The starting design was an 89-residue minibinder that lay with its second and third helices against a response regulator from an unclassified Nostoc, possibly a single domain of that protein. All structures and effects described here are computational predictions and may not reflect real binding.

Target: MTSHNILVIEDSKDMKWLFEGFFNLLPAHHFEMYIYNGRDALKFVKSHRVSIILIDFPVLGAWEFFEYVQAHPTLRFVPLVVMSGAKKHFIDEFPKPFEYFENCKKPFRPVELKQAVRSAINKAKLHYLQEKSHILGDIS

Starting binder: MSDEELEKKNLEFLEKVAEFLEKIGAKEEAEEAKDDVEEFKGWYELYKEELKKVKNDPIEYLLLKFFVKGIRGKFANRAINALKKVKNQ

Predicted complex (target, then binder):
Amino acid sequence: MTSHNILVIEDSKDMKWLFEGFFNLLPAHHFEMYIYNGRDALKFVKSHRVSIILIDFPVLGAWEFFEYVQAHPTLRFVPLVVMSGAKKHFIDEFPKPFEYFENCKKPFRPVELKQAVRSAINKAKLHYLQEKSHILGDIS
Amino acid sequence: MSDEELEKKNLEFLEKVAEFLEKIGAKEEAEEAKDDVEEFKGWYELYKEELKKVKNDPIEYLLLKFFVKGIRGKFANRAINALKKVKNQ
Repeated sequence: MTSHNILVIEDSKDMKWLFEGFFNLLPAHHFEMYIYNGRDALKFVKSHRVSIILIDFPVLGAWEFFEYVQAHPTLRFVPLVVMSGAKKHFIDEFPKPFEYFENCKKPFRPVELKQAVRSAINKAKLHYLQEKSHILGDIS
Repeated sequence: MSDEELEKKNLEFLEKVAEFLEKIGAKEEAEEAKDDVEEFKGWYELYKEELKKVKNDPIEYLLLKFFVKGIRGKFANRAINALKKVKNQ
């Protein structure tokens, strides 16, 4: 049985209970949750496949991890949710080349995180299709 | 101790840590601690109201209580870590 690996960039293991309860109590898929800061998350993705990425800001190494994922040939198509606070420092600091992710403003209810994940999945699919369509156009 | 008392004590702790970091001149750590105080206030106010809505649904109430506990622990740990960082400087 294949499980879906969900990677959460977060610096507190106390949040693991929240994410596991949130995803594992729903009758959908078999999910395995991994919670690392950004530095350890970099190590994780080099040896593990990931189906969904959630990034809490601010977290150690989160920015470096985000940049790595966006430049990666396959990870850039993984659904991505950013959990941001009232200050939008992350979004304001980057030009909109990162518009293929979903923002979930904190504080959020569990249903809002679910909605953000669904939106991020749809954005990732569209991103992939746009890249595929552009490549085919260039070849012709 | 009631959940509301726990939340209030946690907020007081976070505020005292932010005040202490400001007082000793640890500017970066103090700024982050102040931001954490405001974020925790947001979480506390949201879930105080959400718990009222589901108090008669035992499963949802338990799920939200776990969520509230996780948030409380996250911010407490962040404050403790900020203190440890300046202690080791």

On binder helix 2, W43, L46 and Y47 covered the target's K106–P110 loop, while D35 and E39 formed salt bridges with target K87 and K106. On helix 3, F67 and I71 rested on the target's helical L18 and M15, and K74 paired with its E10 and D56. Mutations below are all in the binder, and their contact partners are in the target.

Step 1 tested E39Y, for which the model predicted severely impaired binding. The glutamate had lain against K106 and paired with its charge, which a neutral tyrosine cannot do. Losing that pairing may have mattered, but the variant had no reliable pose to inspect.

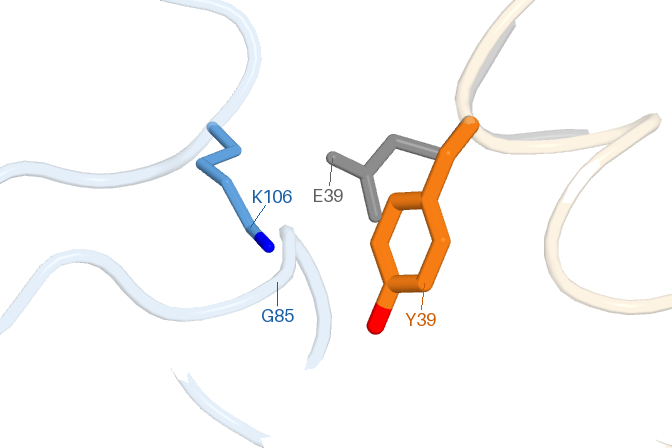
E39Y near target G85 and K106, with the old side chain in gray, the new one in orange and target residues in blue. Dashes in these pictures mark polar contacts in a single prediction; the description keeps to bonds found in a majority of the models.

In step 2, E39Y/I59E/E60D produced a large predicted loss in binding to the target. Neither I59 nor E60, on helix 3, had made steady contact, and the complex again could not be placed with confidence. E39Y alone had done as much, so little could be learned about the other two mutations.

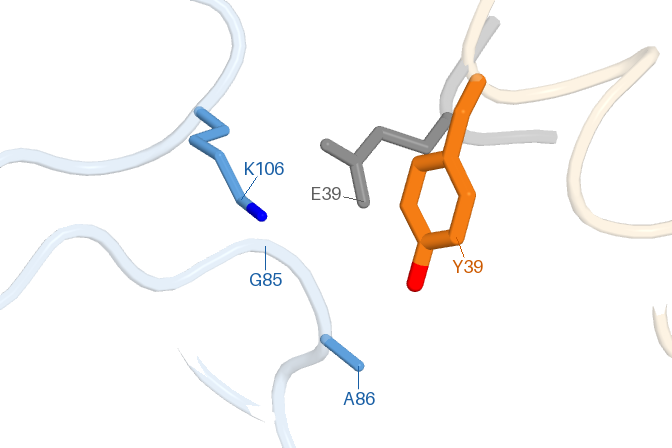
E39Y beside target G85, A86 and K106.

With I59E/E60D/F66L in step 3, the design was predicted to rank above the starting binder. None of these helix 3 positions had held a steady contact before. Now E59 grazed L25, D60 formed a salt bridge with K114, and L66 lay against W17, L18 and G21. Binder L63 and F67 also reached F22, although the salt bridge from binder R78 to D11 was lost. Broader nonpolar contact and the new charge pair probably helped, but the credit could not be divided. All three mutations were carried forward as the current lead.

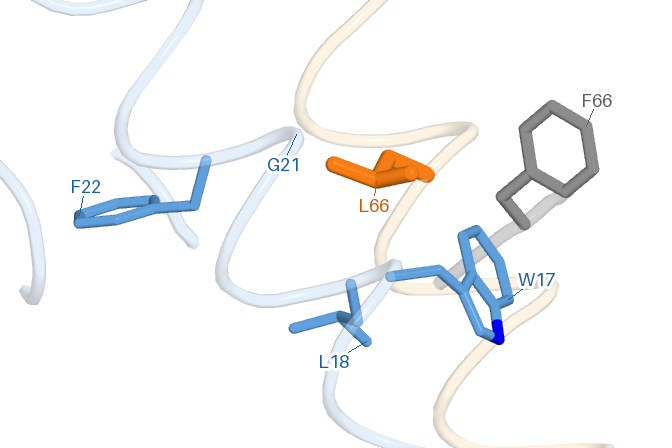
F66L among target W17, L18, G21 and F22.

Once E39D/D60N/K74I was made in step 4, the binder was expected to grip far more loosely than the current lead. The shorter D39 no longer held K106, and the neutral N60 let go of K114. I74 touched D14 and M15 but could not replace the lysine's salt bridges to E10 and D56. Stripping charge pairs from three sites was the likely cost, and a new one between binder E50 and R109 did not offset it.

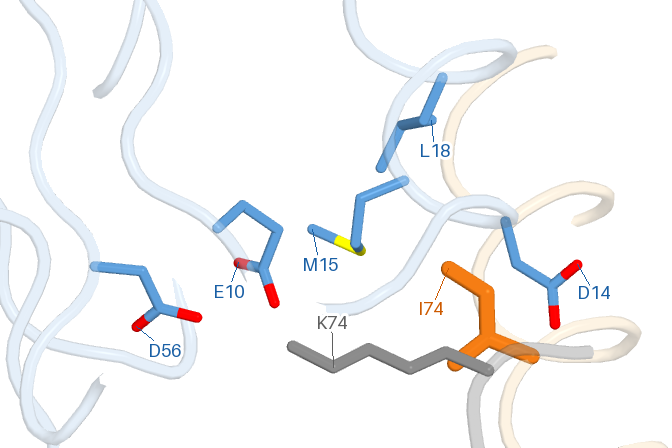
K74I with target E10, D14, M15, L18 and D56.

Step 5 swapped in E39W/W43M/F67V and gave a much weaker predicted binder, with no dependable pose. In the lead, E39 had paired with K106, W43 had covered K106, P107 and F108, and F67 had sat among L18, F22, F108, P110 and L113. Removing the charge and both rings could have undermined both helices at once.

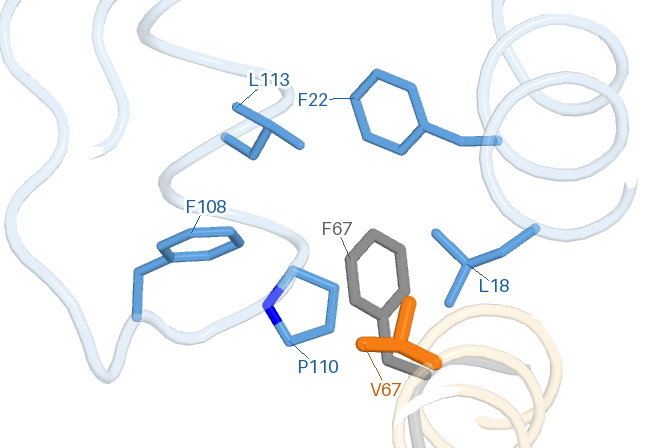
F67V laid onto the earlier design's pose, with target L18, F22, F108, P110 and L113.

The predicted effect of I71Y in step 6 was improved engagement relative to the current lead. The isoleucine had only brushed M15 and L18, whereas the tyrosine packed against M15 and D56 and hydrogen-bonded to D56. A ring tipped with a hydroxyl seemed well suited to this border between nonpolar and acidic surface. Elsewhere, binder Y47 lost its hydrogen bond to the F108 backbone, and E50 gained a salt bridge with R109. This design became the current lead.

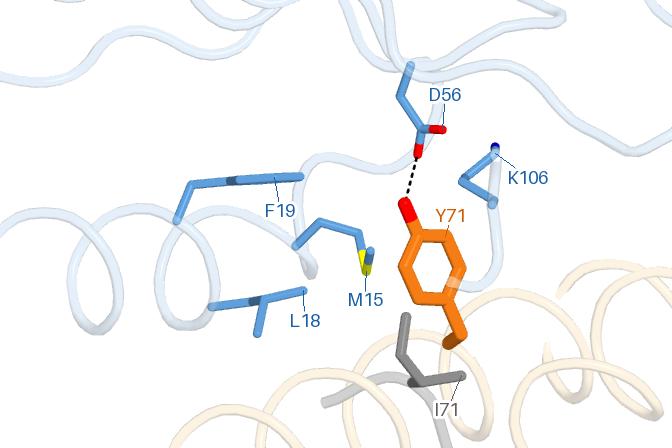
I71Y with target M15, L18, F19, D56 and K106.

For W43F/F67L/Y71F in step 7, the model predicted greatly impaired binding. F43 kept the tryptophan's partners, but L67 held only L18 and F108, giving up F22 and L113. F71 touched M15 and K106 but had no hydroxyl to offer D56. Both a less well filled hydrophobic patch and the missing hydrogen bond may have contributed.

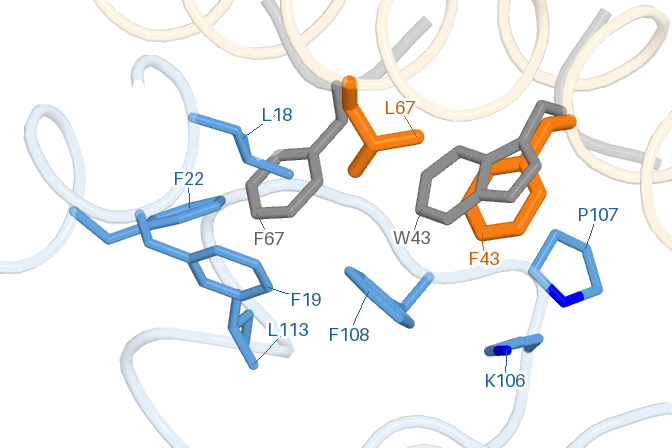
F67L and W43F with target L18, F22, K106, P107, F108 and L113.

Introduced into the current lead in step 8, L46Y caused a steep drop in predicted binding. The tyrosine kept the leucine's contacts with P107, F108 and R109 and added a hydrogen bond to the R109 backbone. Binder E59 lost a salt bridge it had made with K114 in the lead, but the contacts did not clearly explain so large a drop.

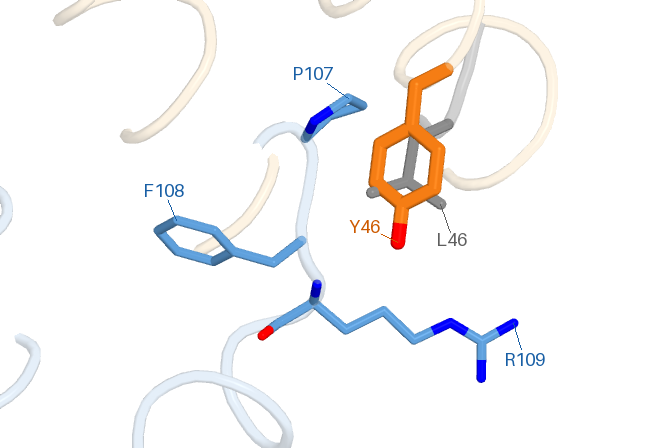
L46Y against target P107, F108 and R109.

With W43T/L63F/G73A in step 9, the binder likely ranked far below the current lead. The small T43 retained only K106 of the tryptophan's partners. On helix 3, F63 traded F22 and L25 for L18 and F108 while keeping P110, and A73 touched D14, which the glycine had not. The pose shifted, and binder E39 left K106 for G85, A86 and K87. The new contacts apparently did not make up for the original seating.

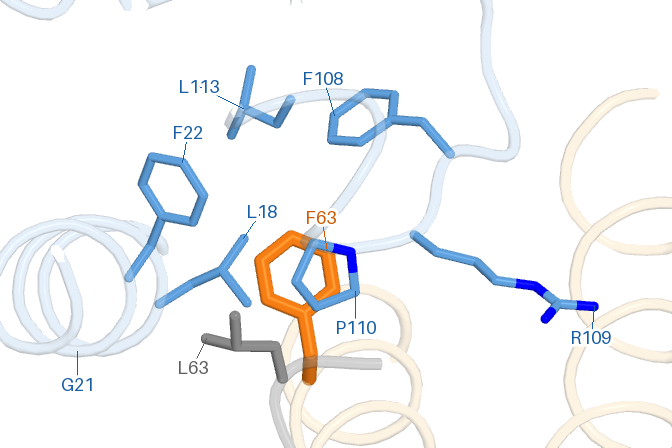
L63F with target L18, F22, F108, P110 and L113.

Once L63F was made alone in step 10, the expected grip was much looser than the lead's. The phenylalanine kept F22 and P110 but lost L25. Binder F67 also lost F22, K69 lost W17, and E59 lost its salt bridge with K114. This suggested that a rigid ring fitted less well than leucine and disturbed its neighbours on helix 3.

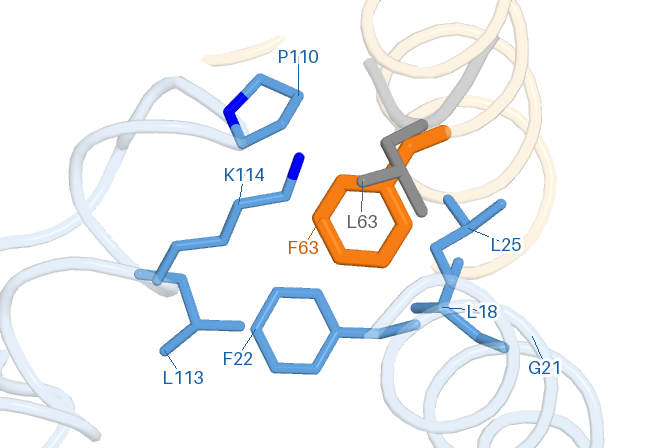
L63F with target F22, L25, P110 and K114.

Swapping in L46Y/L63F/F67L at step 11 left a far weaker predicted binder in a shifted pose. Y46 kept only P107, and L67 only L18 and F108. F63 spread across L18, F22, F108, R109 and P110 but left L25. Moving the ring from position 67 to 63 did not rescue a design carrying two mutations that had each scored poorly alone.

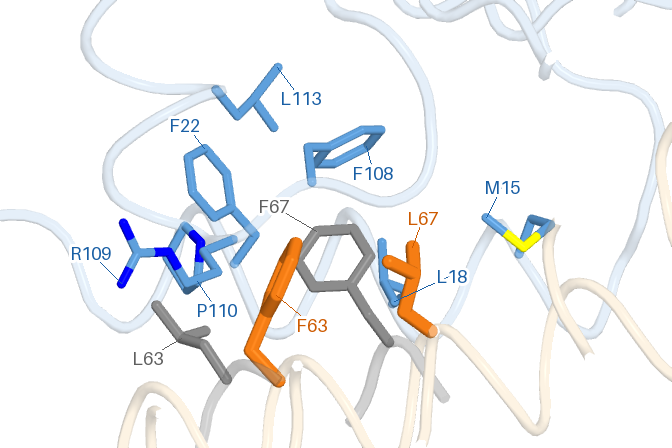
L63F and F67L with target L18, F22, F108, P110 and L113.

In step 12, the predicted effect of G42A was reduced engagement, though less sharply than in the previous step. On helix 2, the glycine had hardly touched P107, and the alanine packed against it. The added methyl may have crowded a close approach to the loop, but the contacts showed no clear cause.

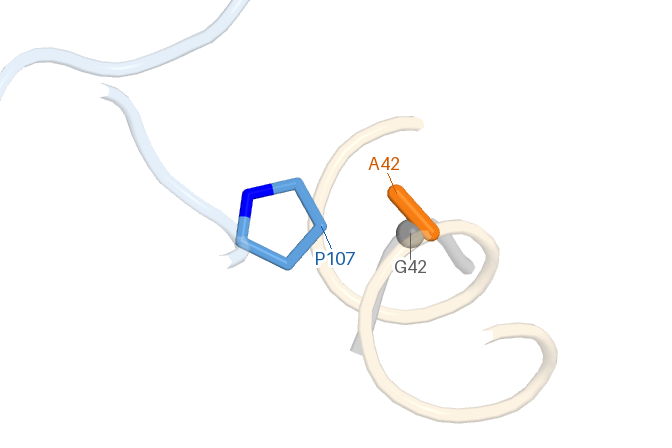
G42A next to target P107.

The model's prediction for L46Y/G70A/G73A in step 13 was heavily impaired binding. Y46 again kept its loop contacts and bonded to the R109 backbone. A70 packed against W17 and L18, where the glycine had only skimmed M15 and W17, and A73 reached D14. Binder E59 and K74 lost packing with L25 and E10, respectively. Given step 8, L46Y could have accounted for the result without either alanine being at fault.

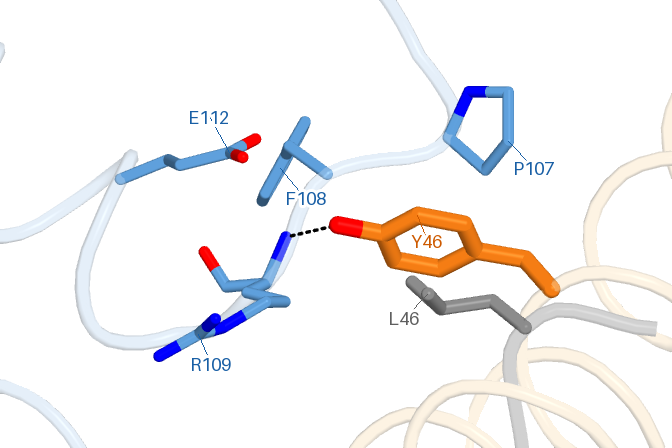
L46Y with target P107, F108, R109 and E112.

Introducing D35Q/F67G/Y71W in step 14 brought a large loss in predicted binding and left the pose uncertain. D35 had no steady partner in the lead, so the other changes seemed likelier causes. Glycine removed the ring that filled the hydrophobic patch and tends to destabilize helices, while tryptophan lacked the hydroxyl that had bonded to D56.

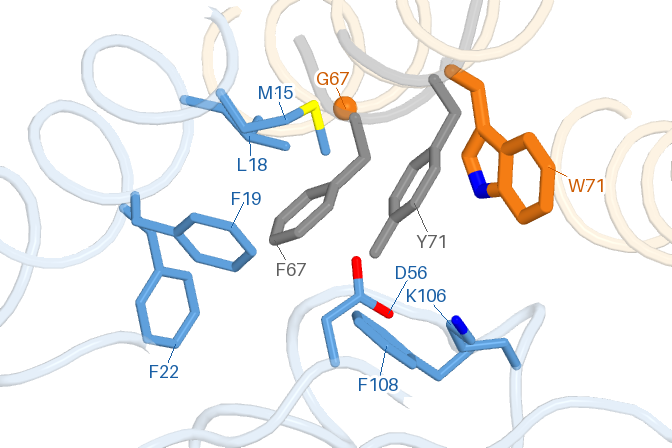
F67G and Y71W laid onto the earlier design's pose, with target M15, L18, F22, D56 and F108.

With G70A alone in step 15, the binder was predicted to rank alongside the current lead. The alanine turned the glycine's glancing contacts into packing against M15, W17 and L18. There appeared to be room for a methyl here but no clear benefit, and the mutation was not kept.

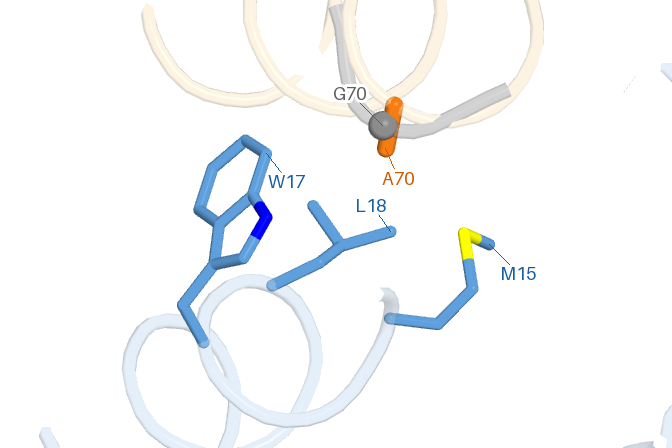
G70A against target M15, W17 and L18.

Once D35M/W43Q/F67T was made in step 16, the binder was expected to hold the target far more loosely, and no trustworthy pose emerged. Position 35 had no steady contact to lose. The rings at 43 and 67, however, gave way to smaller polar side chains, probably a poor match for the P107–F108 stretch and the patch around L18 and F22.

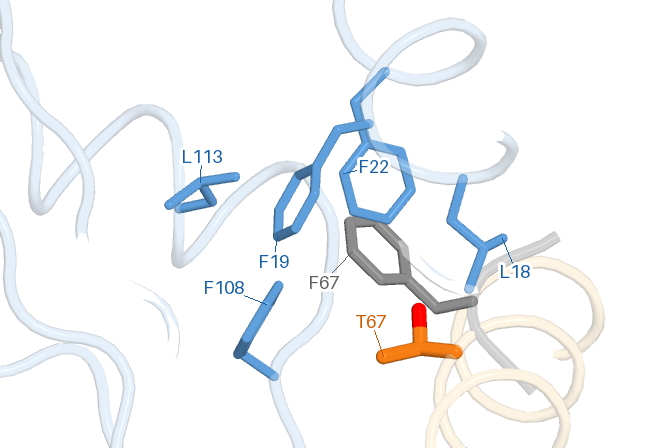
F67T with target L18, F19, F22, F108 and L113.

The best design overall was the lead from step 6, carrying I59E/E60D/F66L/I71Y. It had a confidently modelled interface and was predicted to bind far better than the start.

Final binder: MSDEELEKKNLEFLEKVAEFLEKIGAKEEAEEAKDDVEEFKGWYELYKEELKKVKNDPEDYLLLKLFVKGYRGKFANRAINALKKVKNQ

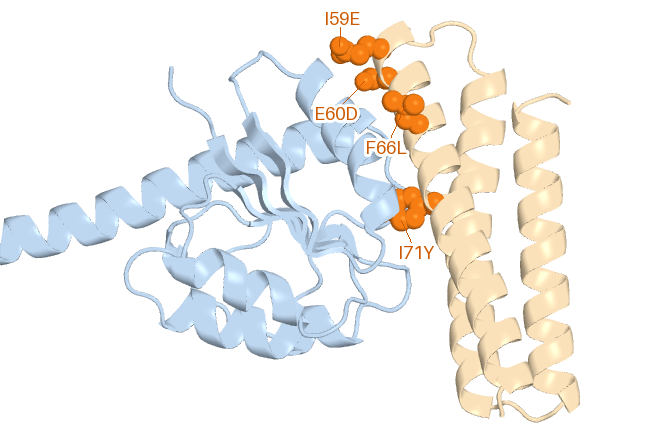
The final complex, with the target in pale blue, the binder in pale orange and the side chains that differ from the start as orange spheres.

Against this target, the predictions favored a nonpolar centre edged with charge pairs. At the centre, binder W43 and L46 covered the loop around P107 and F108, F67 filled the patch formed by L18, F22, F108 and L113, and L63 and L66 extended the contact to L25 and W17. Tyrosine at 71 served both M15 and D56. Around the edge, the favored design placed E39 against K106, E50 against R109, acids at 59 and 60 against K114, and K74 against E10 and D56.

The predictions disfavored tyrosine at 39 or 46, phenylalanine at 63 and alanine at 42, each tested alone. Designs that shrank the rings at 43 or 67, replaced Y71 or removed several salt bridges also fared poorly, though those mutations were only tested in combination. Added contact was not enough by itself, and the model preferred side chains whose size and polarity matched the surface opposite them.